Interviewer: The target is ferrous iron transport protein A from Rhodospirillales, or possibly one domain of it, and the binder is a 65-residue minibinder.

Target sequence: MDAFSAGVGAFPLMLASEGERVRVVAIGGGQGVNRKLCDLGLIPGCELMVISRNPGGQMIVGRDDLRLALGTGMAHRVMVVRLSDAPHGEGGR

Starting binder: SPPELSEEKKEMVRFMRRFYTRVVRAEARARGEEISEEEVRRRVKRRVEKHGLGEVFEAVEAEEQ

Folding the sequences together gives this model.
């Protein structure tokens, strides 16, 4: 997904609501943060569901059969689109 | 704590600025539009403000003055 198409509805994962399904369209941070996100599989094209959000900013997301706990330092650096808003429909994989 | 949260939000806005800047420029190219850097910043600012982060955006801009 190119940046032009993805950017129409893109927003930081930190701002997603519980129960939303989203697709990652960009990650942005220093190399250390990007490596951490990549190690967790949070890369462009990845689909997530926001499972819970704590008032302190920690977020739990579901990716396939895994649950991942994300602090605000990571969730602030992931740009997503809502799957209902994605300009390119899912490939179905 | 408020200081940590504020710094994390500033980093989020800096990332949003970088991302939206690429988007605004790509949109202008696709339309054949000549777009000034001032207009790019204005459109990026509107997108950040759309998400309720206008005060954070202003704080980030002020730091860079």
């Amino acid at each position: 997904m190119d940046a032009f198409s993805a950017g129409v509805g893109a927003f930081p994962l930190m701002l997603a609501s519980e129960g939303e399904r989203v697709r990652v369209v960009a990650i942005g941070g220093g190399q250390g943060v990007n490596r951490k996100l990549c190690d967790l599989g949070l890369i462009p094209g990845c689909e997530l569901m926001v499972i819970s959000r704590n008032p302190g900013g920690q977020m739990i997301v579901g990716r396939d059969d895994l649950r991942l706990a994300l602090g605000t330092g990571m969730a602030h650096r992931v740009m997503v689109v809502r799957l209902s808003d994605a300009p390119h429909g899912e490939g179905g994989r | 704590s408020p200081p940590e949260l504020s710094e994390e939000k500033k980093e989020m806005v800096r990332f949003m600025r970088r991302f939206y800047t690429r988007v605004v420029r790509a949109e202008a190219r696709a339309r054949g539009e000549e777009i000034s850097e001032e207009e790019v910043r204005r459109r990026v600012k509107r997108r950040v403000e759309k998400h309720g982060l206008g005060e954070v955006f202003e704080a980030v801009e002020a730091e860079e003055q």

What is the site like?

Designer: It combines the target's loop around A10 to P12, helical residues M14, L15, H76 and R77, and strand residues V25 to I27 and M79. The binder mainly lays its first helix across them. All structures and binding effects here are computed predictions, not laboratory measurements.

Interviewer: Call the best binder so far the parent. Does A26Y make it stickier?

Designer: No, it is predicted to be about equally sticky. On the first helix, alanine has no steady target contact. Tyrosine reaches target F4, as does binder R22, while binder E27 lets go of it. That may be an even trade, and the parent stays.

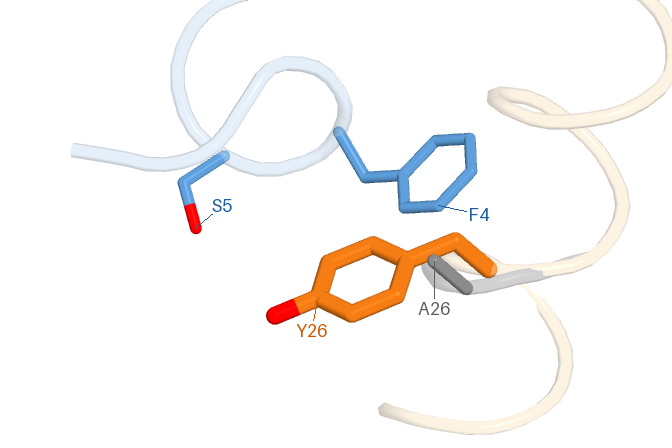
A26Y beside target F4 and S5, with the old side chain gray, the new one orange and target residues blue. These views use one predicted model apiece and draw its polar contacts as dashes; some don't hold up in repeat predictions, and the text doesn't count them.

Interviewer: Would swapping the parent for F15L improve our hit?

Designer: No, it's a predicted setback. This first-helix phenylalanine lies against target I27, G28, R77, V78 and M79. Leucine keeps only R77 and M79. Although binder M16 now reaches target M79, the smaller side chain probably leaves too much surface uncovered.

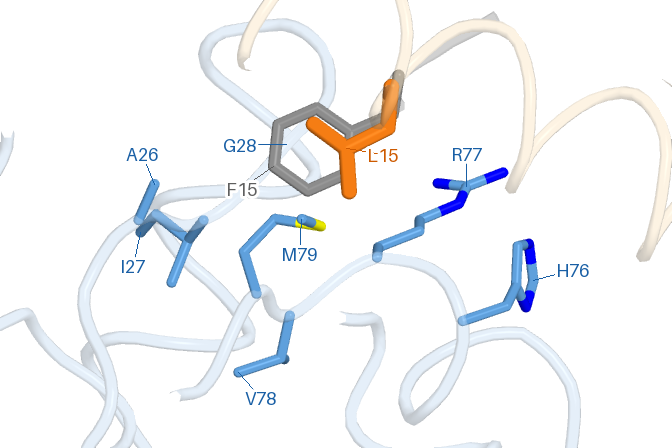
F15L with target A26 to G28 and H76 to M79.

Interviewer: Would ordering E8Q give me a better binder?

Designer: No, an equivalent one is expected, so the parent stays. Early in the first helix, glutamate rests against target T72 and H76. Glutamine gains a hydrogen bond to T72 but loses H76. Removing the charge alone seems to achieve little.

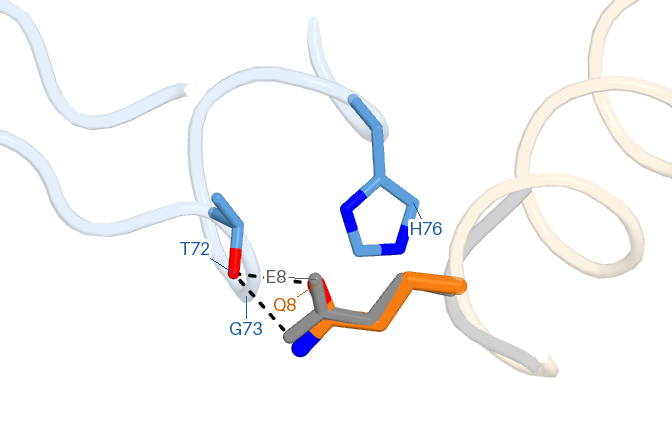
E8Q near target T72, G73 and H76.

Interviewer: Is Y20E a mutation I'd regret ordering?

Designer: Probably; predicted binding gets far worse. The first-helix tyrosine hydrogen-bonds to the backbone of target A10 and touches target M79. With glutamate, the binder can't be placed reliably. A shorter, charged side chain presumably suits neither job.

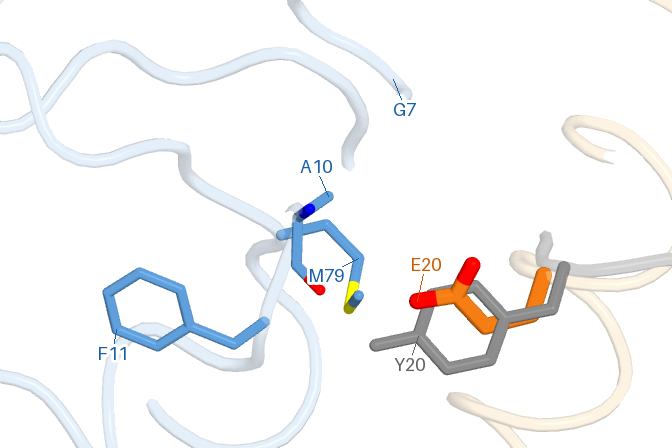
Y20E with target G7, A10, F11 and M79.

Interviewer: Does the E8M mutant show enhanced affinity?

Designer: Yes, modelled affinity is enhanced, and it becomes the parent. Methionine keeps target T72 and H76 and adds target M14. Its flexible, nonpolar chain plausibly suits that greasy neighbour better than a carboxylate does.

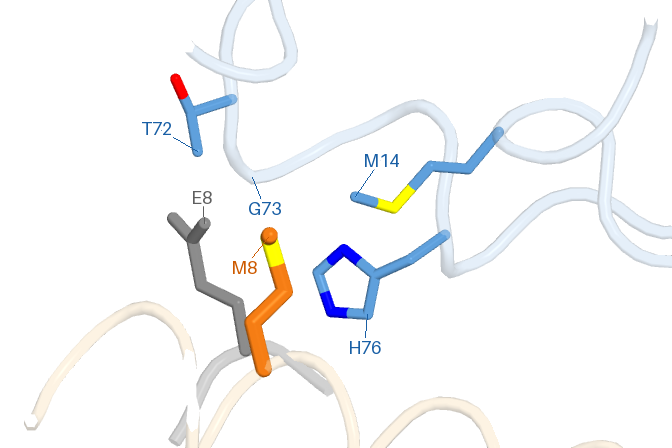
E8M with target M14, T72, G73 and H76.

Interviewer: Does F15Y make this binder stickier?

Designer: No, less sticky in the prediction. Tyrosine hydrogen-bonds to the backbone of target G28 but gives up target A26, I27 and V78, while binder F19 loses target V25. The bond apparently doesn't repay the lost packing.

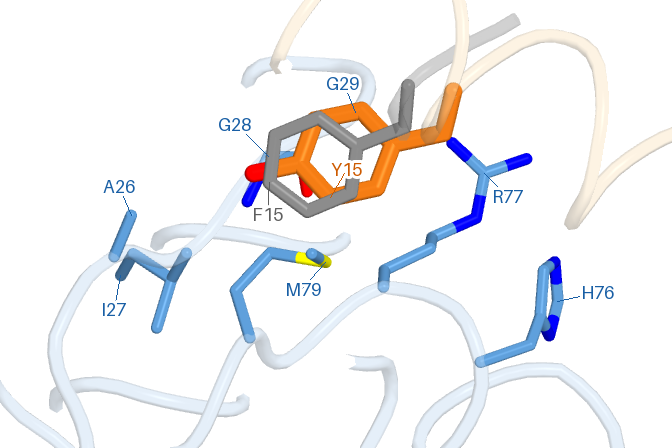
F15Y near target A26 to G29, R77 and M79.

Interviewer: Would switching to V23A improve our hit?

Designer: Yes, it's a predicted improvement, and the new parent. Both side chains touch target G7 from the first helix, so the contacts don't explain it. Perhaps a smaller residue sits more comfortably against that loop.

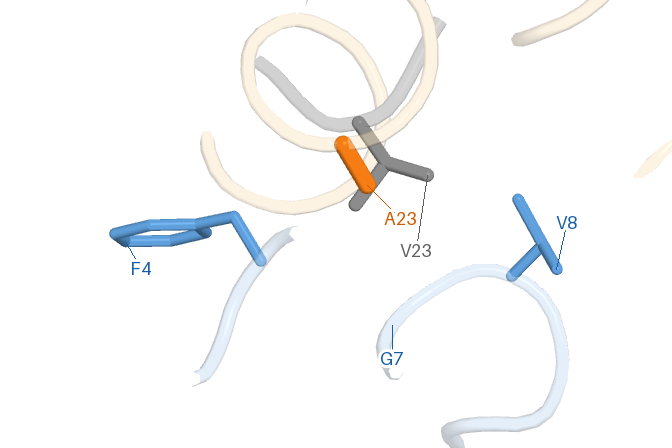
V23A beside target F4, G7 and V8.

Interviewer: Would ordering R18N, F19R, E27K and L53S together give me a better binder?

Designer: No, a far worse one is predicted, with no dependable placement. In the parent, F19 nestles among target G7, A10, V25, A26 and M79. Its helix neighbours R18 and E27, and L53 on the third helix, only graze target G28, V8 and L15 respectively. Arginine in a nonpolar patch is a suspect, but no mutation is isolated.

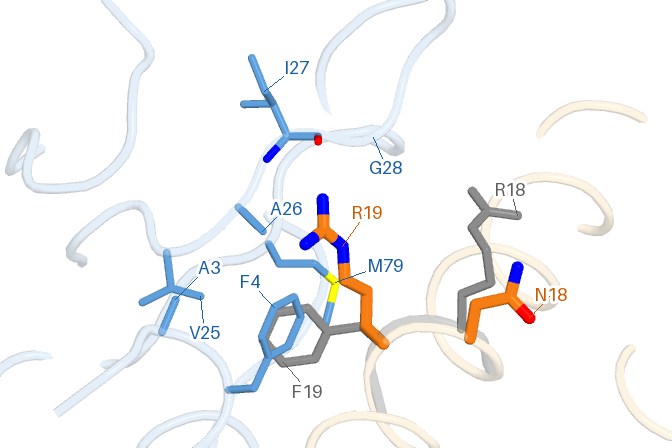
F19R and R18N laid onto the parent's pose, near target V25 to G28 and M79.

Interviewer: Would I regret ordering M8N, M12Y, M16A and R47Y together?

Designer: Probably; computed binding is much worse, and the docking becomes uncertain. The parent's three first-helix methionines together cover target P12, M14, L15, T72 and H76, while its second-helix R47 hydrogen-bonds to the backbone of target V8. Disrupting that nonpolar stripe could explain it, though the blame can't be divided.

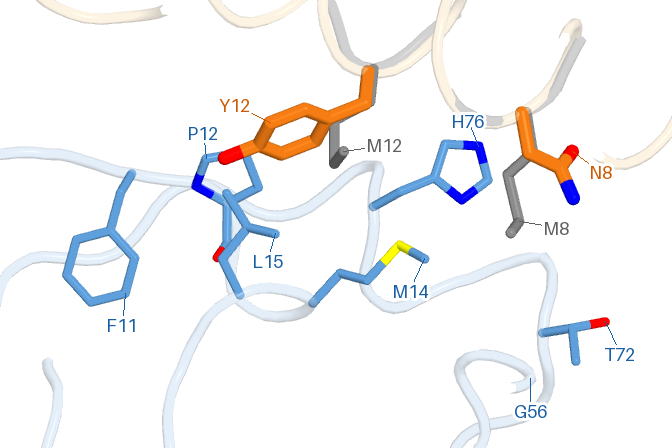
M12Y and M8N laid onto the parent's pose, near target P12, M14, L15, T72 and H76.

Interviewer: Does M8D enhance affinity over the parent?

Designer: No, predicted affinity is greatly diminished. Aspartate keeps target H76 but loses M14 and T72. It is probably too short to span the patch, and its charge is costly to bury.

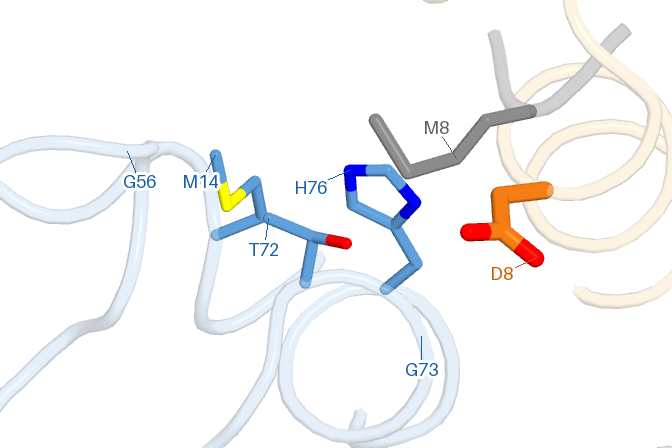
M8D with target M14, G56, T72 and H76.

Interviewer: Does H51Y make the binder stickier?

Designer: No, about equally sticky as modelled, so histidine stays. Either ring leans on target F11 and L15 from the second helix, which suggests they do the same job.

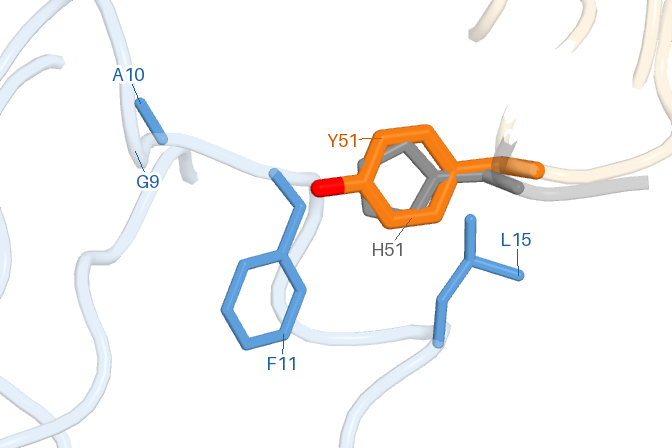
H51Y beside target F11 and L15.

Interviewer: Would swapping the parent for E11W improve our hit?

Designer: No, it's predicted to be a lateral change, and the parent stays. In this parent, the first-helix glutamate only brushes target H76 and R77. Tryptophan settles against both, plus target G28 and G29. The contacts don't explain why that extra coverage brings no gain.

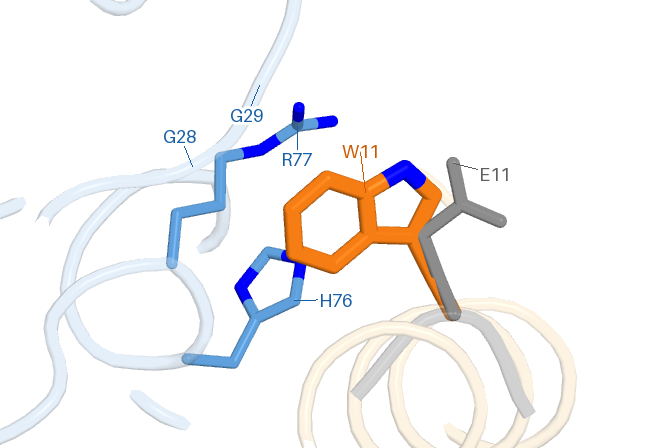
E11W with target G28, G29, H76 and R77.

Interviewer: Would ordering K9T, E11W, F15Y and F19W together give me a better binder?

Designer: Yes, a better one is predicted, and all four first-helix mutations carry forward. Binder W19 keeps phenylalanine's packing against target A10, V25, A26 and M79, and hydrogen-bonds to the backbone of target G7, which phenylalanine's ring cannot do. Binder Y15 again bonds to target G28, binder W11 covers target G29, H76 and R77, and position 9 has no steady contact either way. Elsewhere, binder M16 gains target L15, binder Y20 and A23 gain target V8, and Y20 loses target M79.

Alone, E11W is neutral, and F15Y hurts an earlier parent. F19W may contribute, or the mutations may work jointly, but none can take sole credit.

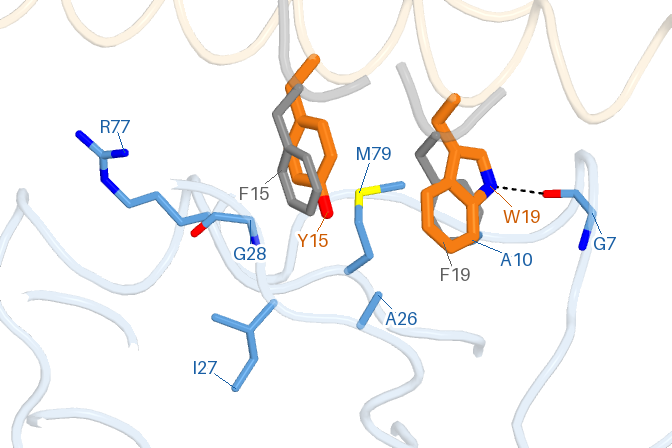
F19W and F15Y with target G7, A10, A26 to G28, R77 and M79.

Interviewer: Is A23M something I'd regret ordering?

Designer: Probably; binding is expected to worsen. Alanine sits against target G7 and V8, whereas methionine only skims them, and binder Y20 loses V8 too. Since alanine also beats valine, there seems to be little room here.

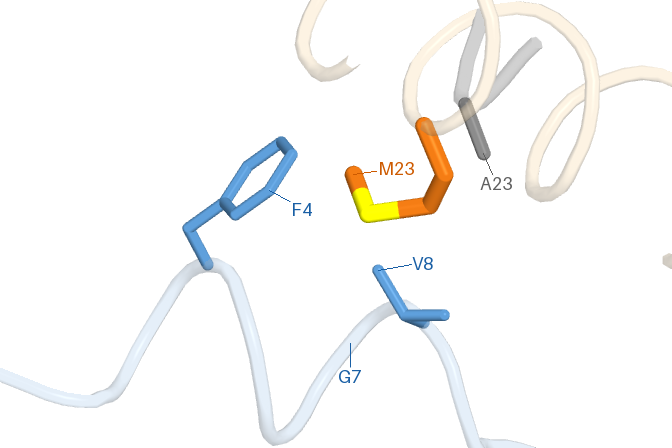
A23M beside target F4, G7 and V8.

Interviewer: Does the mutant with L5H, M8W, M16L and W19A show enhanced affinity?

Designer: No, computed affinity is sharply diminished, and no trustworthy arrangement emerges. The parent's L5 hardly reaches target G56 and T72, but its M8 contacts target T72 and H76, its M16 contacts target P12 and L15, and its W19 spans loop and strands. Losing that large ring is a plausible cause, though any of these first-helix mutations could contribute.

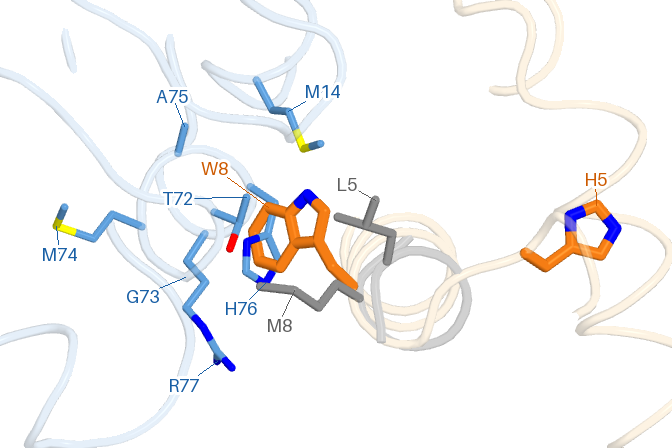
M8W and L5H laid onto the parent's pose, near target M14 and T72 to R77.

Interviewer: Does L53K make the binder stickier?

Designer: No, it is predicted to be far less sticky. The third-helix leucine now rests on target L15, and with lysine the binder finds no convincing position. Charge probably suits that nonpolar contact poorly, though it might also disturb the binder's own fold.

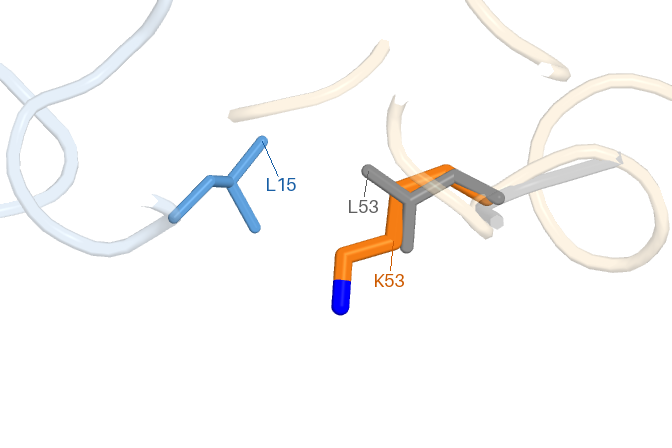
L53K laid onto the parent's pose, beside target L15.

Interviewer: Which design is best overall?

Designer: The one carrying E8M, K9T, E11W, F15Y, F19W and V23A. It is predicted to bind far better than the start, with a confidently modelled interface.

Final binder: SPPELSEMTKWMVRYMRRWYTRAVRAEARARGEEISEEEVRRRVKRRVEKHGLGEVFEAVEAEEQ

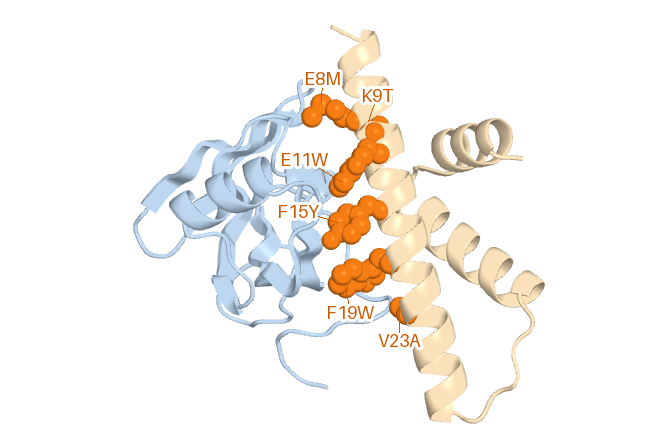
The final complex, with the target pale blue, the binder pale orange and side chains that differ from the start as orange spheres.

Interviewer: What does this target want from a binder?

Designer: The predictions favor a largely nonpolar helical face. Methionine suits binder position 8, against target T72 and H76. Binder M12 and M16 cover the area around target P12 and L15, though neither is changed alone.

Aromatic rings at binder positions 15, 19 and 20 combine packing with hydrogen bonds to the target's backbone. Tyrosine suits 20, while tyrosine at 15 and tryptophan at 19 are supported only in combination with the mutations at 9 and 11. Position 23 favors small alanine, and 53 favors keeping leucine. Positions 11, 26 and 51 accept the larger rings tried without benefiting individually.

Avoid aspartate at 8, glutamate at 20, lysine at 53, shrinking 15 to leucine and adding bulk at 23. An extra contact or hydrogen bond does not by itself mean better predicted binding.